The most distinctive feature of this site is a tryptophan set in a loop of the target, L1c from Saccharomycetales. A flat, largely nonpolar side chain of that size gives a binder something to pack against, while the loops and the acidic stretch around it offer backbone groups and negative charges. The binder was a 93-residue helical minibinder. Nothing here was measured in the laboratory: the structures and the effects on binding are all computational predictions.

Target sequence: MKKQKIVRSLTVDVTSPTENGVFDPASYSKYLIDHIKVDGAVGNLGKAIEVTEDGSIVTVVATAKFSGKYLKYLTKKYLKKNQLRDWIRFISIRQNQYKLVFYQVTPEEADEDEDEE

Starting binder sequence: DEDEEARRIIERIMKIVRRLYLRFMRRYLRNKDMDEETRRIMRRLLRRIRRIAIELEEYLKRTKASEEIKKQMRIIIRLINNLIEEMEEILNQ

Folding the sequences together gives this model.
């Protein structure tokens, strides 16, 4: 197996919100394409960053510097823009593999909210 | 501007729905025996969310906001309806 120069592949599994009808992978992919900065400029992806979606898996392939932290930041911005930030979390499954999941209320979380009321 | 008005309405609705849904779930998780008083409170919270869904659907029919905003509203309505289904299932047990 041959490997080229440093290439990072980061995936975001958006299956859950997509199957619930509240998330559009194509819209999310376009947002990433439009907002990723390369050399300080948006819309400057060239060959350094490629964003693809295959069904409900969105992949960012980067030969330029691109971190999971930056992907999380952009994803949170997208969710906020679409009024979903309080309903959907971006979580790490393992290195370079992420997932969007719905918030789940737990007994401890419910107790905290009641104390505020 | 029509789009800004719609965005503000969506934002406010999502905060209210979240608060009502969390109050519903809090009552359920703390009182899984679901005595009659708990069920009454939970039904009232569900009715409020149902009313919000109906009102948002009516607003969608009348608004002159862009198609981008209308698509967002349809997604929000679907999210609210999914919550209503979950809440109904809980109350039917």
């Amino acid at each position: 197996m041959k490997k080229q120069k440093i290439v990072r592949s980061l995936t975001v599994d958006v299956t859950s919100p997509t199957e619930n009808g509240v998330f559009d992978p194509a819209s999310y992919s376009k947002y990433l394409i439009d907002h990723i900065k390369v050399d300080g400029a948006v819309g400057n992806l060239g060959k350094a960053i490629e964003v693809t979606e295959d069904g409900s898996i969105v992949t960012v392939v980067a030969t330029a510097k691109f971190s999971g932290k930056y992907l999380k930041y952009l994803t949170k911005k997208y969710l906020k823009k679409n009024q979903l930030r309080d309903w959907i979390r971006f979580i790490s499954i393992r290195q370079n593999q992420y997932k969007l999941v719905f918030y789940q209320v737990t007994p401890e979380e419910a107790d905290e909210d009641e104390d505020e009321e | 501007d029509e789009d800004e008005e719609a965005r503000r309405i969506i934002e406010r609705i999502m905060k209210i729905v979240r608060r009502l849904y969390l109050r519903f779930m809090r009552r359920y998780l703390r009182n899984k025996d679901m005595d009659e008083e708990t069920r009454r409170i939970m039904r009232r919270l569900l009715r409020r969310i149902r009313r919000i869904a109906i009102e948002l659907e009516e607003y969608l029919k009348r608004t002159k906001a862009s198609e981008e905003i209308k698509k967002q509203m349809r997604i929000i309505i679907r999210l609210i309806n999914n919550l209503i289904e979950e809440m109904e299932e809980i109350l039917n047990q």

The tryptophan is Trp87 of the target. In the starting model, the binder's first and third helices held the interface. Met14, Val17 and Arg18 from helix 1 and Leu79 and Leu83 from helix 3 packed against Trp87. Further along helix 1, Leu22, Met25 and Leu29 covered the target's Val105, while Arg26 and Arg30 reached its Ala110 and Asp111. At the other edge, helix 3 met the target's Asn20, Gly21 and Val22. Each mutant below was compared with the parent, the best design at that point.

## Met14Leu and Glu89Ala

The first mutant carried two swaps. Met14, in helix 1, packed on the target's Trp87; Glu89, near the end of helix 3, had no steady contact with the target. The mutant ranked higher than the parent and replaced it. Leu14 packed on both Gln83 and Trp87, and Ala89 remained without a contact. Leucine keeps the nonpolar character of methionine in a more compact, branched form, which may suit this patch, although the two swaps were not separated.

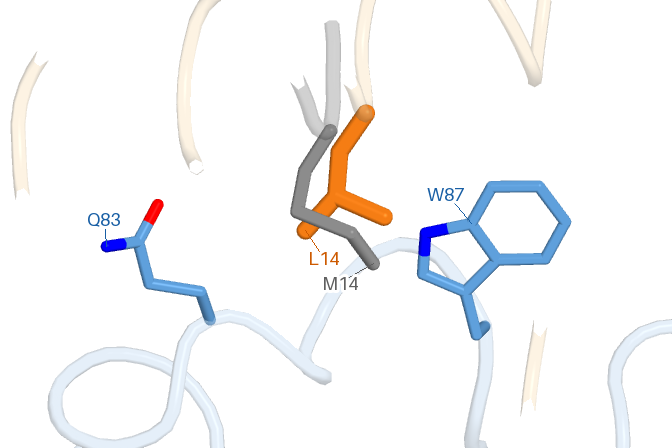
Close-up of Met14Leu beside the target's Gln83 and Trp87, with the old side chain in gray, the new one in orange and the target residues in blue. Dashes in these pictures mark polar contacts in a single prediction; the text counts only contacts that most of the models share.

## Lys71Arg and Arg78His

Both swaps were in helix 3. Lys71 formed a salt bridge with the target's Asp24, and Arg78 packed on Gly21 and Val22. The predicted effect was strongly negative, and the parent was kept. Arg71 had no steady contact despite retaining the positive charge, and His78 touched only Gly21. Gln72 also lost its hydrogen bond to the backbone of Asn82. Several contacts went at once, so this pair alone could not say which swap did the harm.

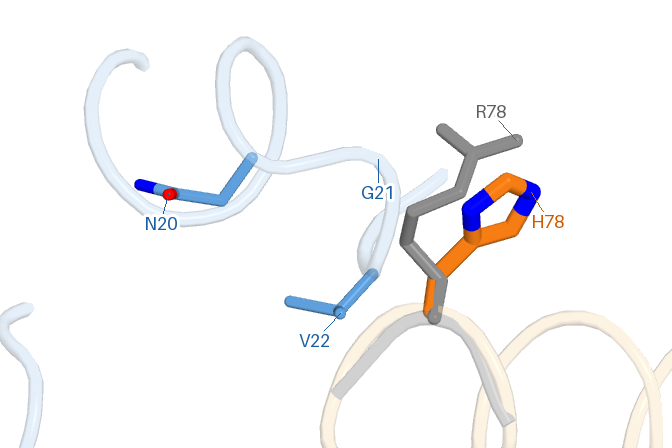
Close-up of Arg78His beside the target's Asn20, Gly21 and Val22.

## Arg26Ser

Arg26 lay in helix 1, where its long side chain packed on the target's Ala110. Serine is much shorter and carries no charge. This mutant ranked about level with the parent, which was retained. Ser26 only grazed Pro107 and Ala110, but Leu22 now packed on Ala110, while Leu29 lost Val105. The neighbor's new contact may have offset the loss of the arginine.

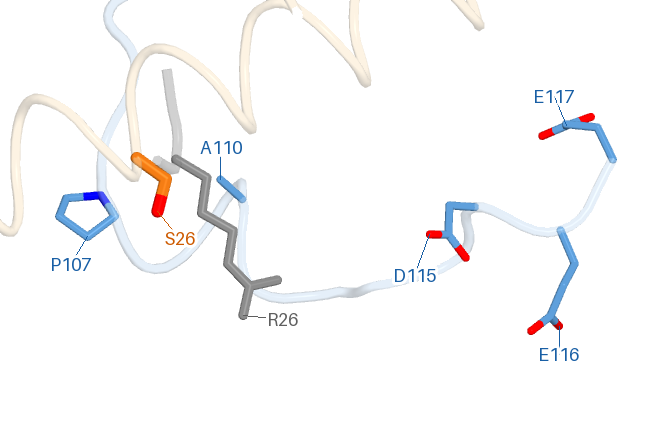
Close-up of Arg26Ser near the target's Pro107 and Ala110.

## Arg78His

Here the histidine swap in helix 3 was made alone. Arg78 again started out packed on the target's Gly21 and Val22. The mutant ranked far lower, so the parent stood. His78 kept Gly21 but lost Val22. The swap was therefore damaging in the predictions without any change at Lys71, whose own part in the earlier pair stays unresolved. Histidine's shorter side chain probably covered this loop less well.

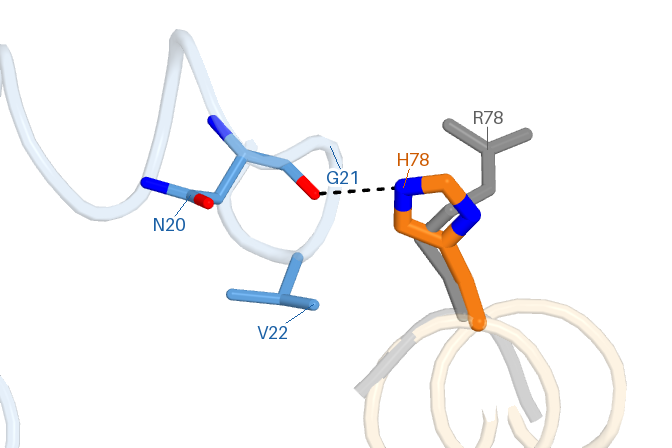
Close-up of Arg78His alone, beside the target's Asn20, Gly21 and Val22.

## Ile75Gln and Arg78Asn

Two positions one helical turn apart were changed in helix 3. Ile75 packed on the target's Val22, and Arg78 on Gly21 and Val22. The predicted effect was positive, and this mutant became the parent. Gln75 still packed on Val22. Asn78 packed on Gly21 and its side chain hydrogen-bonded to that residue's backbone. Nearby, Lys71 packed on Asp24 and Asn82 gained a hydrogen bond to Asn20. A small, polar, uncharged side chain plausibly suits the glycine loop, but the gain belongs to the pair.

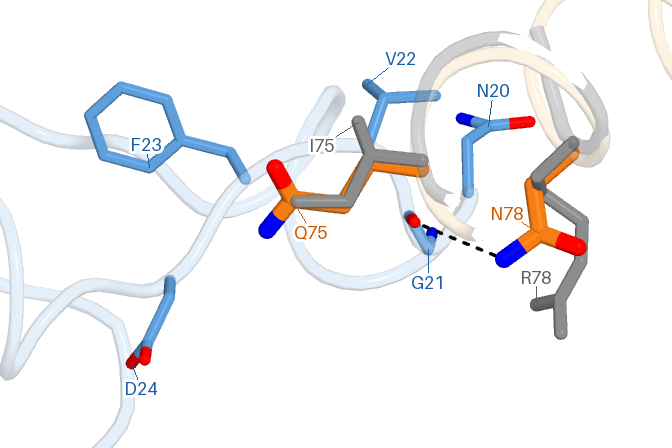
Close-up of Ile75Gln and Arg78Asn beside the target's Gly21, Val22 and Asp24.

## Ile76Lys

Ile76, in helix 3, made only light contact with the target's Asn82 and Leu84. The swap put a long, charged side chain there. The mutant ranked lower, and the parent was not replaced. Lys76 did form new contacts: a hydrogen bond to the backbone of Asn82 and packing on Gln83 and Leu84. In the same model, however, Gln72 lost its own hydrogen bond to the Asn82 backbone. The lysine may thus have taken over an existing interaction more than it added one.

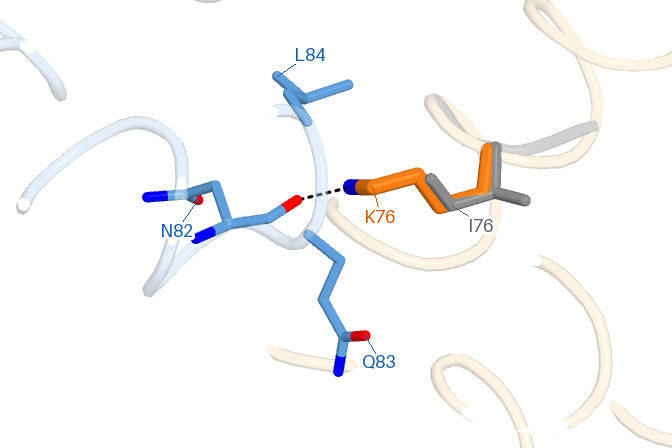
Close-up of Ile76Lys beside the target's Asn82, Gln83 and Leu84.

## Glu11Arg and Tyr21Phe

Both swaps fell in helix 1. Glu11 grazed the target's Gln83, and Tyr21 packed on Val105. One swap reversed a charge; the other removed only a hydroxyl group. The pair ranked far lower than the parent, which was kept. The prediction did not settle on a reliable placement for this mutant, so its contacts could not be read. Neither the cause nor the share of each swap can be given.

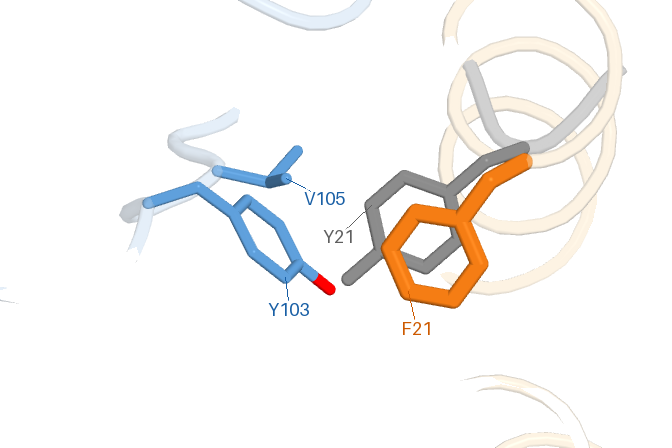
Close-up of Tyr21Phe near the target's Tyr103 and Val105.

## Arg26His

Position 26 in helix 1 was tried again, this time with histidine. In the current parent, Arg26 hydrogen-bonded to the backbone of the target's Ala110 and packed on Ala110 and Asp113. There was no clear change in rank, and the parent stayed. His26 kept the hydrogen bond and the packing on Ala110 but lost Asp113, while the backbone of Glu11 gained a hydrogen bond to Gln83. Keeping the main polar contact probably explains the small effect.

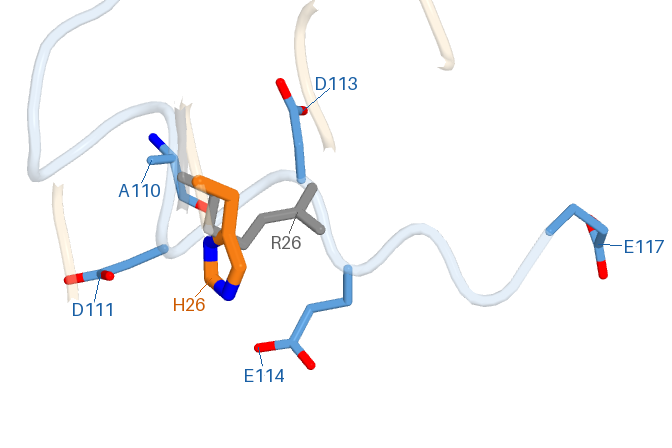
Close-up of Arg26His beside the target's Ala110 and Asp113.

## Leu22Ile and Glu68Gln

Leu22, in helix 1, packed on the target's Tyr103 and Val105. Glu68, in helix 3, formed a salt bridge with Lys81. The double mutant ranked about the same as the parent and was not carried forward. Ile22 kept Tyr103 but not Val105, and the uncharged Gln68 had no steady contact. The Glu11 backbone again gained a hydrogen bond to Gln83. The salt bridge seemed to matter little, though an opposing effect from the other swap cannot be excluded.

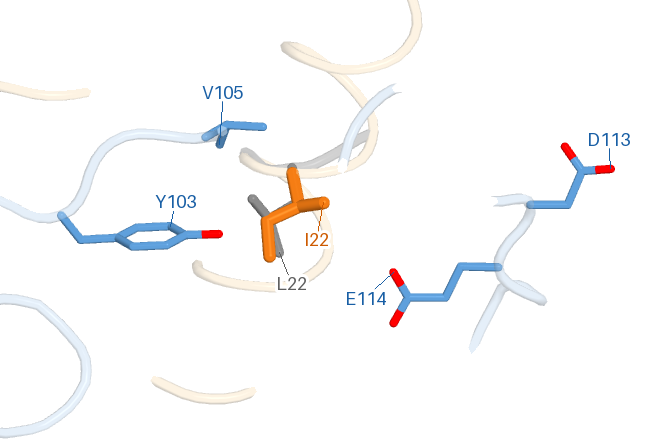
Close-up of Leu22Ile beside the target's Tyr103 and Val105.

## Leu29Tyr and Gln72Ala

Leu29, in helix 1, lightly touched the target's Val105, Thr106 and Ala110. Gln72, in helix 3, packed on Asn82 and hydrogen-bonded to its backbone. The predicted effect was strongly negative, and the parent remained. Tyr29 made more contacts than leucine had, packing on Val105, Thr106, Pro107 and Ala110 and hydrogen-bonding to the Val105 backbone. Ala72 made none, having no polar group in its side chain. Losing the glutamine's hydrogen bond may have contributed, but the bulkier tyrosine cannot be cleared.

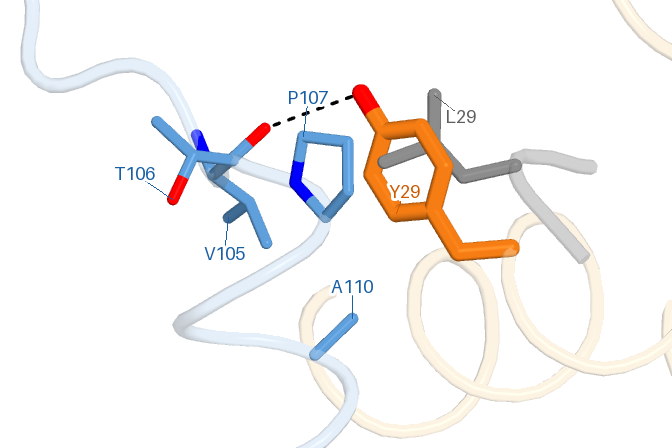
Close-up of Leu29Tyr beside the target's Val105, Thr106, Pro107 and Ala110.

## Leu83Met

Leu83 sat in helix 3 and packed on the target's Trp87. Methionine is also nonpolar, but longer and more flexible. The swap ranked lower than the parent, which was kept. Met83 still packed on Trp87, but Val17 lost its contact with the same tryptophan, and Arg26 no longer packed on Asp113. The methionine may have fitted less neatly among the side chains that share Trp87.

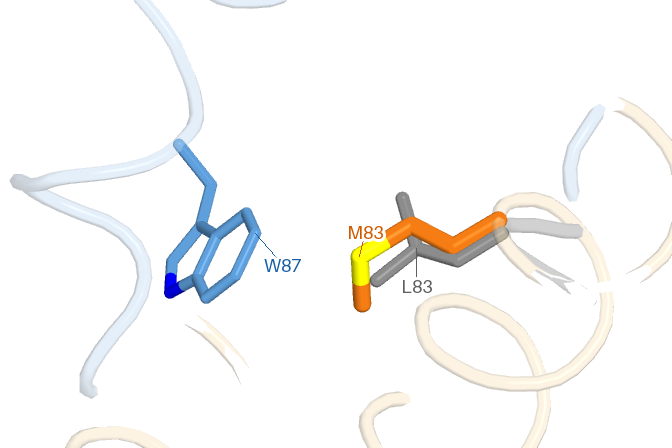
Close-up of Leu83Met against the target's Trp87.

## Asn82Val

Asn82, in helix 3, packed on the target's Asn20 and hydrogen-bonded to both its side chain and its backbone. Valine can make neither hydrogen bond. This mutant ranked higher and became the new parent. Val82 packed on Asn20 and also on Phe102. Leu79 regained Val22 and Tyr21 reached Tyr103, while Arg18 lost a hydrogen bond to the Asp86 backbone. Nonpolar contact with the aromatic ring of Phe102 probably outweighed the lost polar contacts.

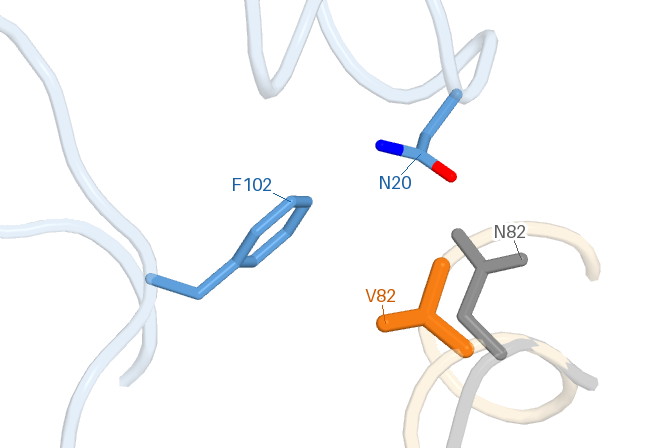
Close-up of Asn82Val beside the target's Asn20 and Phe102.

## Arg18Met

Arg18, in helix 1, packed on the target's Trp87. Methionine removed its charge but kept a long side chain. Rank was essentially unchanged, and the parent was retained. Met18 packed on Asp86, Trp87 and Tyr103, and Tyr21 gained contact with Trp87. The arginine's charge therefore appeared dispensable here, yet the extra contacts brought no clear predicted benefit.

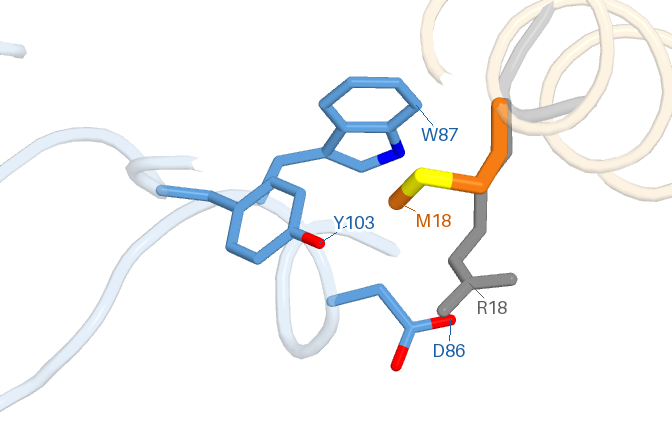
Close-up of Arg18Met beside the target's Asp86, Trp87 and Tyr103.

## Arg30Tyr and Gln75Val

Arg30, in helix 1, made a salt bridge with the target's Asp113 and a hydrogen bond to the backbone of Ala110. Gln75, in helix 3, packed on Val22. Together the swaps ranked lower, leaving the parent in place. Tyr30 packed on and hydrogen-bonded to Asp111, and Val75 still packed on Val22. Ile10, Val17 and Tyr21 each lost a contact elsewhere. Removing a positive charge from this acidic region is a plausible cause, though not an isolated one.

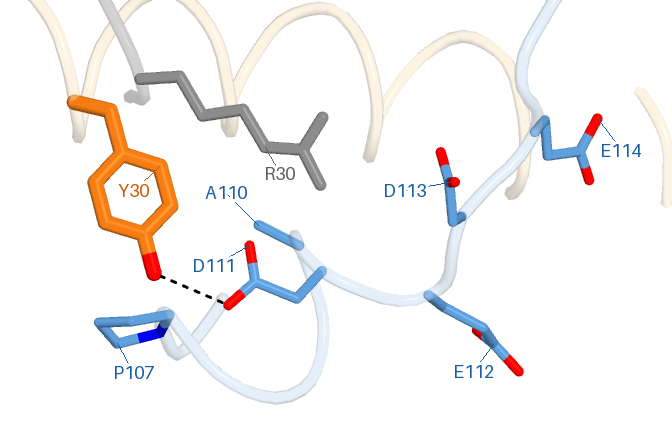
Close-up of Arg30Tyr beside the target's Ala110, Asp111 and Asp113.

## Glu11Val and Arg12Asp

Glu11 grazed the target's Gln83 from helix 1, and its neighbor Arg12 had no steady contact. The double mutant ranked about level with the parent and was not adopted. Val11 still only grazed Gln83, and Asp12 touched nothing steadily. Tyr21 and Leu22 lost Tyr103, and Arg26 lost its hydrogen bond to the Glu109 backbone. The small effect fits two positions that contributed little contact in the first place.

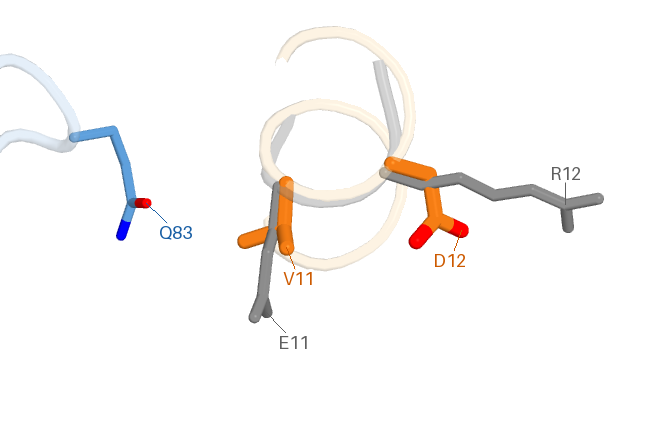
Close-up of Glu11Val and Arg12Asp near the target's Gln83.

## Leu14Tyr and Gln72His

Leu14, in helix 1, packed on the target's Gln83, and Gln72, in helix 3, hydrogen-bonded to the backbone of Asn82. This pair ranked far lower, and the parent was kept. Tyr14 packed on Gln83, Asp86 and Trp87 and hydrogen-bonded to Asp86; His72 packed on Asn82 and hydrogen-bonded to Gln83. Yet Ile10 lost Gln83, Val17 lost Trp87 and Tyr21 lost Tyr103. The larger tyrosine may have disturbed its neighbors, but the swaps were not tested apart.

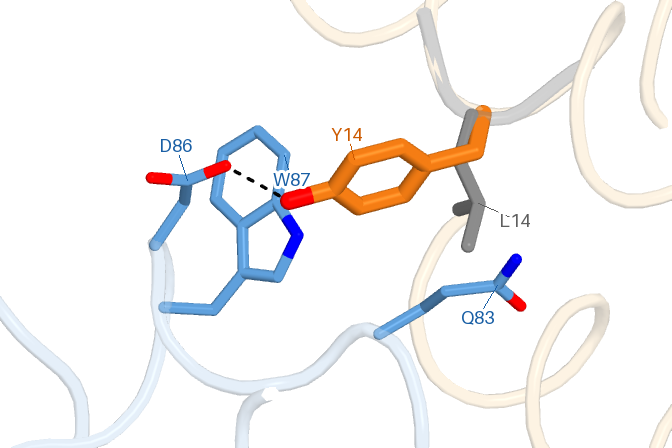
Close-up of Leu14Tyr beside the target's Gln83, Asp86 and Trp87.

## Final design

The best design overall was the Asn82Val mutant, which also carried Met14Leu, Glu89Ala, Ile75Gln and Arg78Asn. It ranked far higher than the starting binder, and its interface was predicted with confidence.

Final binder sequence: DEDEEARRIIERILKIVRRLYLRFMRRYLRNKDMDEETRRIMRRLLRRIRRIAIELEEYLKRTKASEEIKKQMRQIINLINVLIEEMEAILNQ

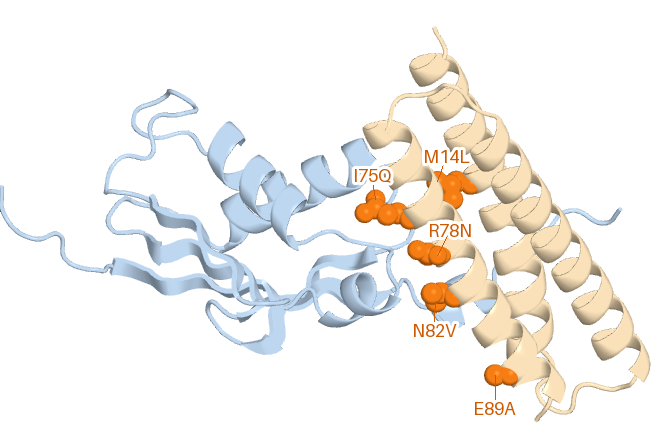
The whole final complex, with the target in pale blue, the binder in pale orange and the side chains that differ from the start as orange spheres.

## What this target wants from a binder

The predictions favor a nonpolar core around the target's Trp87, with leucine at binder position 83, where methionine alone ranked lower. Leucine also looks preferable at position 14: it arrived in a favorable pair, and tyrosine in a very unfavorable one. At position 82, valine facing Asn20 and Phe102 was favored over asparagine, despite the lost hydrogen bonds.

Near Gly21, position 78 appears to want a small, uncharged polar side chain. Asparagine came with a gain, although alongside Ile75Gln, whereas histidine alone was strongly disfavored. Keeping glutamine at 72 and arginine at 30 is the cautious choice, since replacements appeared only in losing pairs. The same doubt covers leucine at 29. Lysine at 76 is best avoided.

Positions 18 and 26 look tolerant, so neither arginine seems essential. More broadly, added contacts did not guarantee a better prediction: several mutants gained them and still ranked lower, often as neighboring contacts disappeared.